Antibody Fv design against a gammaproteobacterial acyl carrier protein

This acyl carrier protein posed a problem of mixed chemistry: its small, acidic, largely helical surface set aromatic and aliphatic side chains among carboxylates and hydroxyls. A binder had to cover the greasy groups without leaving the polar ones buried and unpaired.

Target: MNDTTIIEQPTIEEIQTETKKLLAKRLSITESEVDLNKTFTGYGLDSIDAITLIGDLEDQYDIELPSTLLWDFNNINEMAEYVANNFKDLTL

Starting design: VH: QVQLVQSGAEVKKPGSSVKVSCKSSGGTFDDNGVSWVRQAPGQGLDWMGGIIPGIDLTAYAQKFQGRVTISADIFSNTAYMELNSLTSEDTAVYFCARILREPGSSSMDVWGQGTTVTVSS VL: QSALTQPPAVSGTPGQRVTISCSGSDSNIRLRGVNWYQQFPGTAPKLLIYSNNKRPSVVPDRFSGSKSGTSASLAISGLQSEDEAEYYCAAGDFRADTDVFGGGTQLTVL

The predicted pose of the binder on its target:
């Protein structure tokens, strides 16, 4: 019986939803206007925005997302899937 | 077809700096990003850092932190690596490479020809 | 002092199968995709395998990659004399927050 989980593991959909909220806030648009399949440059984000977005996700889920991990993804949706699928191994 | 062409060989004195350029043709760095890797004579590959130019997002290996600056000019499709406070241990061939991304993985799929930097007194 | 450990040398005869191992850790190979590079003397490295087991279209299918736990392997079947080169594994590393390379493996074709 596995009872070692302290933090409830989020679903892919939950991480996608939270990422949409963070992006919509930074872009001053509605969540429904967010396309998680765009690249970082496709959103018009600068480096401060991108680092802040990643930091917000780290804080919200108590996970580690080193900056070179951002280079593994073509879009934010791929990052959300990776985080959900690997959540236990990313927790601090 | 993407090609990366680097600036020519450099001979430098200890304590000086070098700036190597890496120009892309047939594609842009804007979304892809570029890594810099060096190889000392007779030795293996040593990752220095990289940049995603469209958002000016950089990362540096800890061993080079504080000595290396990586930048890009999206209008000229050129990336740069500047290494300061050179010593003879910085004698190496310096490569740039385009980043290829898959979820959870990044690789270097197109490489420049390399730039030999020799540091001697 | 590579974060990824490779044997310094391997050898084989034409037509045989050889493997090159790459040993890492929970901070790299277990969570990040493994890449393999081939390098001939005096030339830039060439991407051979990416994302553990994917092959660029220009790379012959006798090259293959695999990963299990914290270890990865490059296999070369039907060994040819032109395969004599240096081979490097690589992956991202969470602890170092960098890409890391193995020390390289010199393949000799006898």
């Amino acid at each position: 019986m596995n009872d070692t989980t302290i933090i409830e593991q989020p679903t892919i959909e939950e991480i996608q939803t939270e990422t949409k909220k963070l992006l919509a806030k930074r872009l001053s648009i509605t969540e429904s206007e967010v396309d998680l399949n765009k690249t970082f440059t496709g959103y018009g984000l600068d480096s401060i925005d991108a680092i802040t977005l990643i930091g917000d996700l780290e804080d919200q889920y108590d996970i580690e997302l080193p900056s070179t991990l951002l280079w593994d993804f073509n879009n934010i949706n791929e990052m959300a899937e990776y985080v959900a699928n690997n959540f236990k191994d990313l927790t601090l | 077809q993407v090609q990366l062409v680097q600036s020519g060989a450099e001979v430098k004195k200890p304590g000086s700096s070098v700036k190597v350029s890496c120009k892309s043709s047939g594609g842009t760095f804007d979304d892809n990003g570029v890594s810099w890797v060096r190889q000392a004579p007779g030795q293996g590959l040593d990752w220095m850092g990289g940049i995603i130019p469209g958002i000016d997002l950089t990362a540096y290996a800890q061993k080079f932190q504080g000595r290396v600056t990586i930048s890009a000019d999206i209008f000229s499709n050129t990336a740069y690596m500047e290494l300061n406070s050179l010593t003879s241990e910085d004698t190496a061939v310096y490569f740039c490479a385009r980043i290829l991304r898959e979820p959870g993985s990044s690789s270097m799929d197109v490489w420049g020809q390399g730039t030999t930097v020799t540091v001697s007194s | 002092q590579s974060a990824l450990t490779q044997p310094p040398a391997v050898s084989g005869t034409p037509g045989q199968r050889v493997t090159i191992s790459c040993s890492g850790s929970d901070s790299n190979i277990r969570l990040r995709g493994v890449n393999w590079y081939q390098q001939f003397p005096g030339t830039a490295p060439k991407l051979l395998i990416y994302s553990n087991n994917k092959r660029p279209s220009v790379v012959p299918d006798r090259f293959s990659g695999s990963k299990s736990g914290t270890s990865a392997s490059l296999a070369i079947s039907g060994l040819q004399s032109e395969d004599e080169a240096e081979y490097y594994c690589a992956a991202g590393d969470f602890r170092a927050d960098t890409d890391v390379f193995g020390g390289g493996t010199q393949l000799t074709v006898l």

All structures and binding outcomes here were computed, not measured. Numbering is sequential along each chain. Binder residues are marked HC (heavy chain) or LC (light chain), and unmarked residues are the target's.

1. Round 1 changed LC leucine 31 to serine in CDR-L1. The leucine had packed against Asp89 and hydrogen-bonded to Tyr82 through its backbone. The predicted verdict was a greatly impaired binder, with no reliable pose. Serine could have made the same backbone bond, so the leucine's bulk probably supported the contact or the loop's shape.

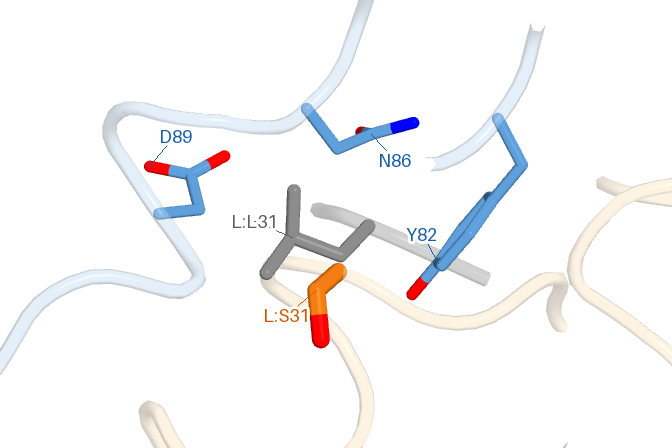
LC leucine 31 to serine near Tyr82, Asn86 and Asp89, with the old side chain gray, the new one orange and target residues blue. The close-ups each come from a single predicted structure, whose polar contacts are dashed; some don't hold up in repeat predictions, and the text doesn't count them.

2. Round 2 changed HC glycine 54 to valine, HC serine 105 to leucine and LC aspartate 97 to glutamate. The glycine had grazed Thr41 and Leu45, the serine's backbone had bonded to Asp72, and the aspartate had hydrogen-bonded to Ser67 and Thr68. The short version was likely worse binding. No dependable pose emerged, and any of these larger side chains might have crowded the site.

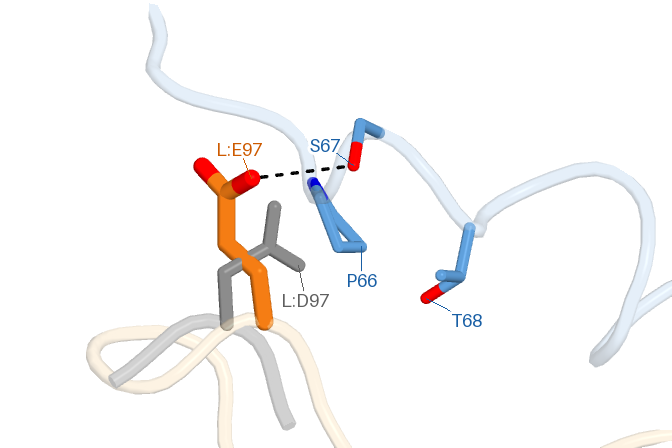
LC aspartate 97 to glutamate beside Pro66, Ser67 and Thr68.

3. Round 3 changed HC aspartate 30 to serine and LC arginine 30 to asparagine. The aspartate had brushed Thr41, and the arginine had formed a salt bridge with Asp89. The modelled complex appeared about as stable as the best design so far, still the starting one, which was kept. The serine made no lasting contact and the asparagine only skimmed Asp89, while LC Phe94 gained packing on Tyr82. The salt bridge was apparently dispensable or compensated.

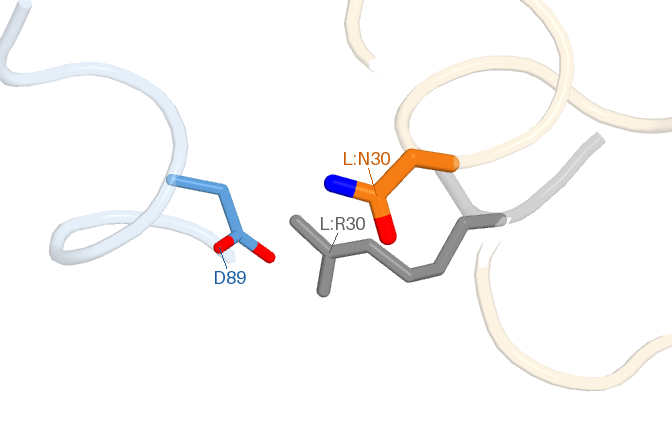
LC arginine 30 to asparagine beside Asp89.

4. Round 4 changed HC glycine 50 to isoleucine, HC glycine 54 to alanine and HC arginine 101 to leucine. The glycines had lightly touched Trp71 and the Thr41/Leu45 patch, respectively, and the arginine had packed on Trp71 and Asp72. These changes made predicted binding much weaker. With no trustworthy pose, the cause stayed open, though the CDR-H2 glycines may have left little room for side chains.

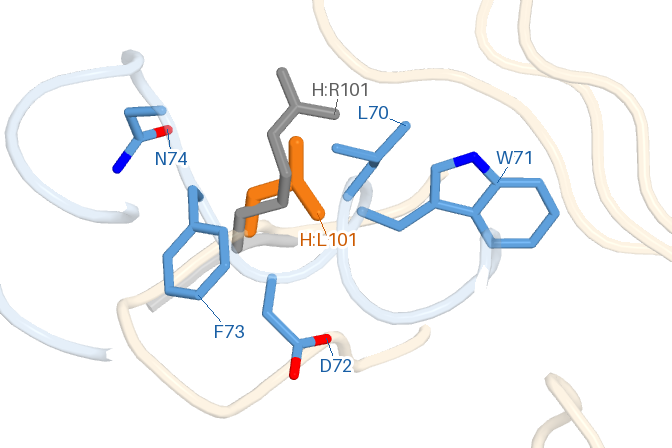
HC arginine 101 to leucine, overlaid on the earlier pose near Trp71, Asp72 and Phe73.

5. Round 5 changed HC serine 35 to asparagine and LC arginine 32 to isoleucine. The serine had just reached Trp71, and the arginine had paired with Asp72. The computed verdict was an impaired binder, again without a settled pose. Leaving Asp72 without its countercharge was a plausible cause, but the asparagine could also have contributed.

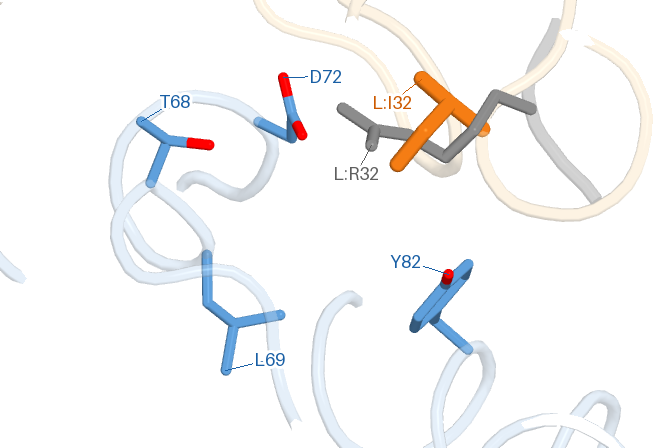
LC arginine 32 to isoleucine near Thr68, Leu69, Asp72 and Tyr82.

6. Round 6 changed HC isoleucine 99, a CDR-H3 residue packed against Trp71, to valine. In short, better binding was predicted, and the change was carried forward. Valine still packed on Trp71, while HC Arg101 gained a hydrogen bond to that residue's backbone and HC Ile55 left Phe40. The smaller side chain may have let the loop settle around the indole.

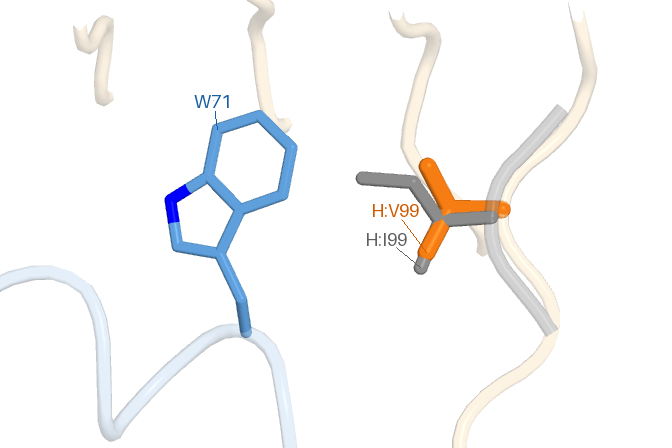
HC isoleucine 99 to valine beside Trp71.

7. Round 7 changed HC proline 103 to glutamate and LC aspartate 99 to phenylalanine. The proline had rested on Phe73 and Glu78, whereas the aspartate had no consistent contact. The modelled complex appeared far more stable than the best design so far, and both changes were kept. The phenylalanine packed on Thr68 and Trp71, and the glutamate's backbone bonded to Glu78. Covering the indole and freeing a backbone NH, which proline lacks, could both have helped.

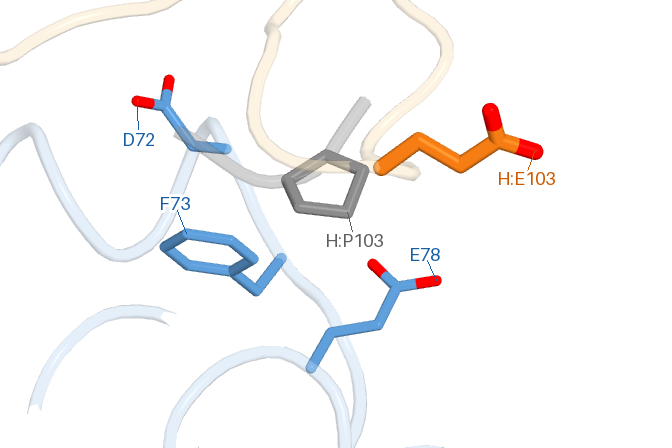
HC proline 103 to glutamate near Asp72, Phe73 and Glu78.

8. Round 8 changed HC glycine 33 to isoleucine, LC phenylalanine 94 to methionine and LC threonine 98 to alanine. The glycine had no steady partner, the phenylalanine had packed on Pro66 and Leu90, and the threonine had grazed Thr68. Together they made predicted binding stronger and were retained. The isoleucine met Trp71 as HC Val99 lost that contact, the methionine lay on Pro66 and Leu69, and the alanine still grazed Thr68. A closer hydrophobic fit was the likely explanation.

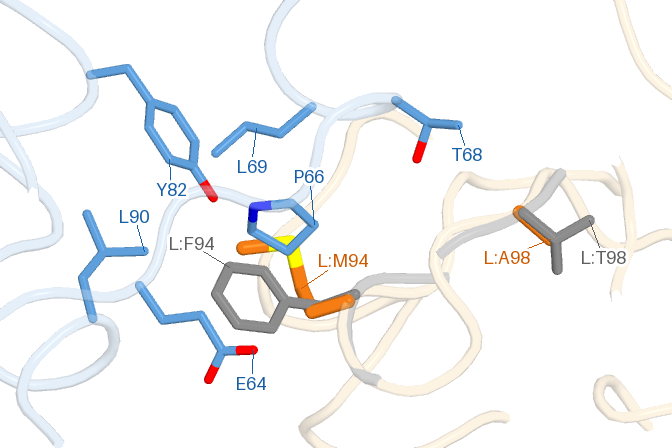
LC phenylalanine 94 to methionine and LC threonine 98 to alanine near Pro66, Thr68, Leu69 and Leu90.

9. Round 9 changed HC aspartate 30 to tyrosine, HC glycine 104 to tyrosine and HC serine 105 to asparagine. The aspartate had no stable contact, and the other two only brushed Asp72. The predicted verdict was an improved binder, and all three were kept. HC Tyr30 packed on Thr41, and HC Asn105 bonded to Asp72 backbone to backbone. HC Tyr104 lay against Phe73, Glu78 and Glu81 and hydrogen-bonded to Glu81. A ring bearing a hydroxyl plausibly suited that aromatic and acidic patch, though its share was not isolated.

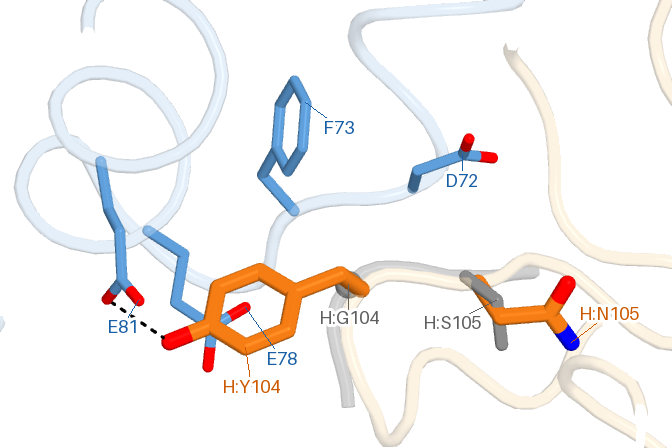
HC glycine 104 to tyrosine and HC serine 105 to asparagine near Asp72, Phe73, Glu78 and Glu81.

10. Round 10 changed HC arginine 101 to asparagine. The arginine had packed on Trp71 and bonded to Asn74 through its backbone. The prediction, in brief, was essentially no change, and arginine stayed. The asparagine kept the backbone bond, packed on Asp72 and added hydrogen bonds to Asn74 and the Phe73 backbone. These perhaps offset the lost Trp71 packing, and positive charge seemed unnecessary here.

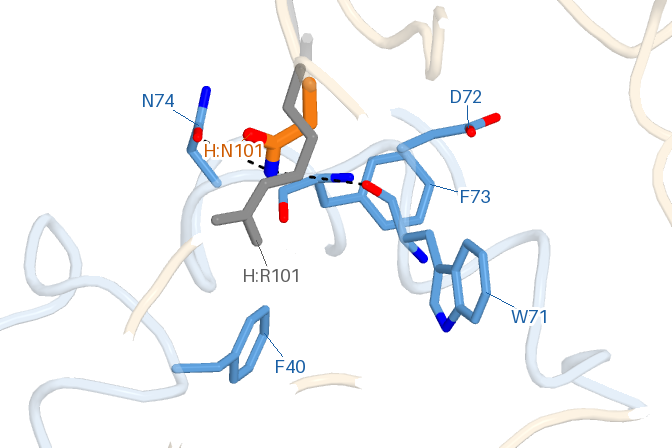
HC arginine 101 to asparagine near Trp71, Asp72, Phe73 and Asn74.

11. Round 11 changed HC aspartate 31 to leucine, LC arginine 30 to tryptophan and LC aspartate 97 to glutamine. These had, respectively, hydrogen-bonded to Thr41, paired with Asp89, and packed on Pro66 and Ser67 while bonding to Ser67 and Thr68. The computed complex appeared far less stable than the best design so far and had no credible pose. Since round 3 had tolerated losing the salt bridge, the missing aspartates or the tryptophan's bulk were likelier causes.

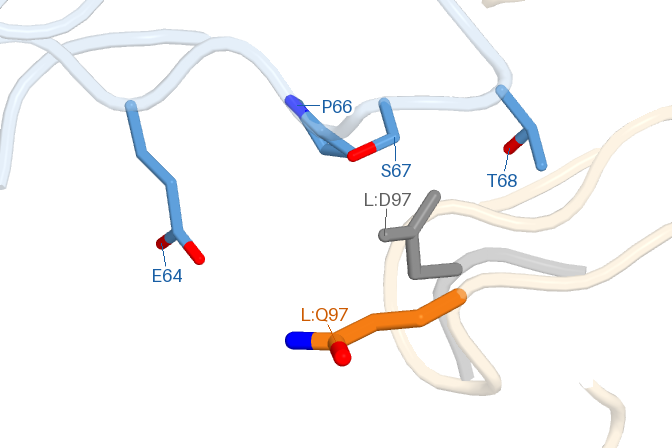
LC aspartate 97 to glutamine, overlaid on the earlier pose near Pro66, Ser67 and Thr68.

12. Round 12 changed HC serine 35, at the edge of Trp71, to phenylalanine, and LC aspartate 97, bonded to Ser67 and Thr68, to serine. The pair made predicted binding weaker. The phenylalanine reached Trp71, but HC Trp47 and LC Phe99 lost it, suggesting competition for space. The new serine only skimmed Pro66, Ser67 and Thr68, without the aspartate's hydrogen bonds.

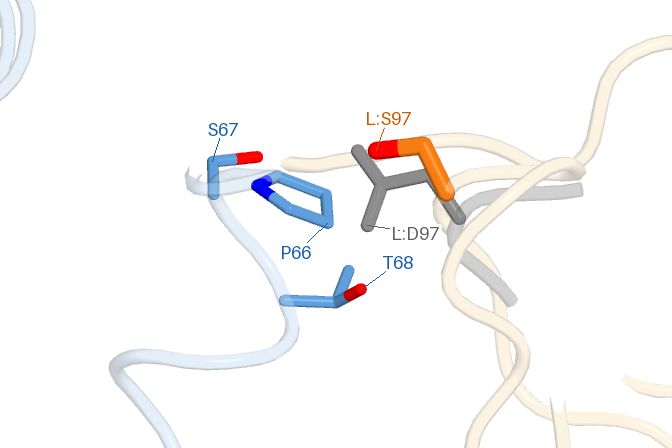
LC aspartate 97 to serine beside Pro66, Ser67 and Thr68.

13. Round 13 changed HC tyrosine 104 back to glycine, LC methionine 94 back to phenylalanine and LC phenylalanine 99 to tryptophan. The tyrosine had covered Phe73, Glu78 and Glu81, the methionine Pro66 and Leu69, and the phenylalanine Thr68 and Trp71. The modelled verdict was an impaired binder. LC Phe94 reached additional residues and LC Trp99 kept its predecessor's partners, but HC Trp47 left Trp71. The tyrosine's contacts and the HC Asn105 bond to Asp72 also vanished, losses that probably outweighed the added packing.

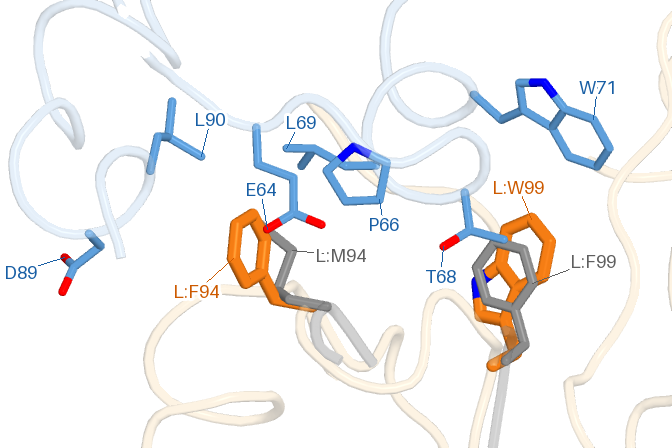
LC methionine 94 to phenylalanine and LC phenylalanine 99 to tryptophan near Pro66, Thr68, Leu69 and Trp71.

14. Round 14 changed HC asparagine 105 to isoleucine, LC aspartate 93 to glutamine and LC aspartate 97 to phenylalanine. The asparagine's backbone had bonded to Asp72, LC Asp93 had brushed Thr68, and LC Asp97 had bonded to Ser67 and Thr68. The short version was likely much worse binding. No firm pose was available to show why, although a phenyl ring could not have replaced the carboxylate's hydrogen bonds.

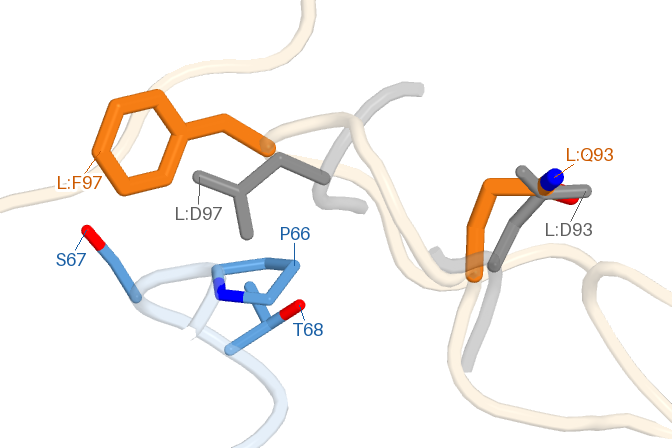
LC aspartate 97 to phenylalanine and LC aspartate 93 to glutamine, overlaid on the earlier pose near Pro66, Ser67 and Thr68.

15. Round 15 changed HC leucine 57, packed on Ser47 and Ile51, to phenylalanine, and LC aspartate 97, bonded to Ser67 and Thr68, to isoleucine. The predicted complex appeared far less stable than the best design so far. The phenylalanine extended its contacts to Ser67 and Trp71, but the isoleucine touched only Pro66, and HC Ser106 lost its bonds to the Trp71 and Asp72 backbone. Extra packing apparently could not repay the lost polar contacts.

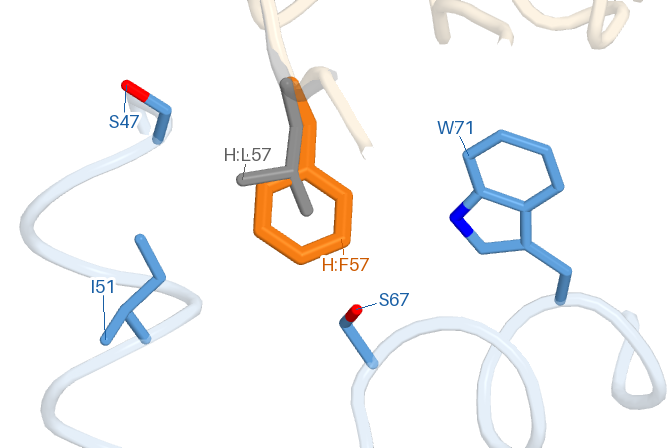
HC leucine 57 to phenylalanine near Ser47, Ile51, Ser67 and Trp71.

The best design overall came from round 9 and combined the changes of rounds 6 through 9. It had a confidently modelled interface and was predicted to bind far better than the start.

Final design: VH: QVQLVQSGAEVKKPGSSVKVSCKSSGGTFYDNIVSWVRQAPGQGLDWMGGIIPGIDLTAYAQKFQGRVTISADIFSNTAYMELNSLTSEDTAVYFCARVLREEYNSSMDVWGQGTTVTVSS VL: QSALTQPPAVSGTPGQRVTISCSGSDSNIRLRGVNWYQQFPGTAPKLLIYSNNKRPSVVPDRFSGSKSGTSASLAISGLQSEDEAEYYCAAGDMRADAFVFGGGTQLTVL

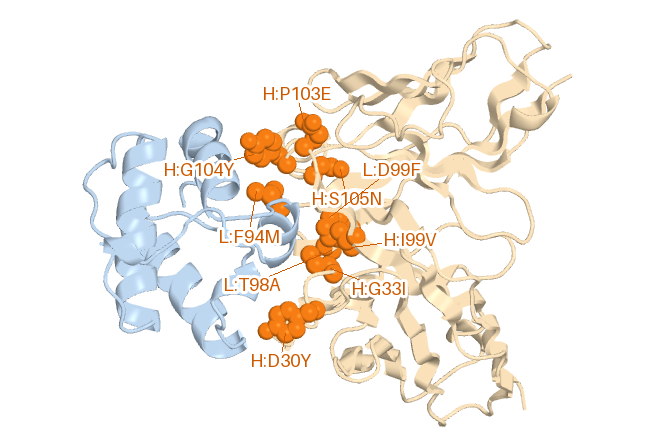
The whole final complex, with the target pale blue, the binder pale orange and side chains that differ from the start as orange spheres.

The predictions favored a snug nonpolar enclosure for Trp71, formed by HC Ile33, HC Trp47, HC Ala59, LC Phe99 and HC Arg101, with the smaller valine at HC 99. Around it, they favored leucine at LC 31 against Asp89, methionine at LC 94 over Pro66 and Leu69, and tyrosine at HC 104 across Phe73, Glu78 and Glu81. Only the valine and leucine preferences were tested singly.

The favored polar anchors were LC Asp97 at Ser67 and Thr68, HC Asp31 at Thr41, and LC Arg32 with HC Asn105 and HC Ser106 at Asp72. The short carboxylate at LC 97 looked especially worth keeping: every variant replacing it fared worse, although each carried other changes. The arginines at LC 30 and HC 101 appeared replaceable by asparagine. The predictions argued against shrinking LC Leu31 to serine and, less directly, against enlarging HC 35, 50 or 54 or trading the polar anchors for hydrophobic bulk.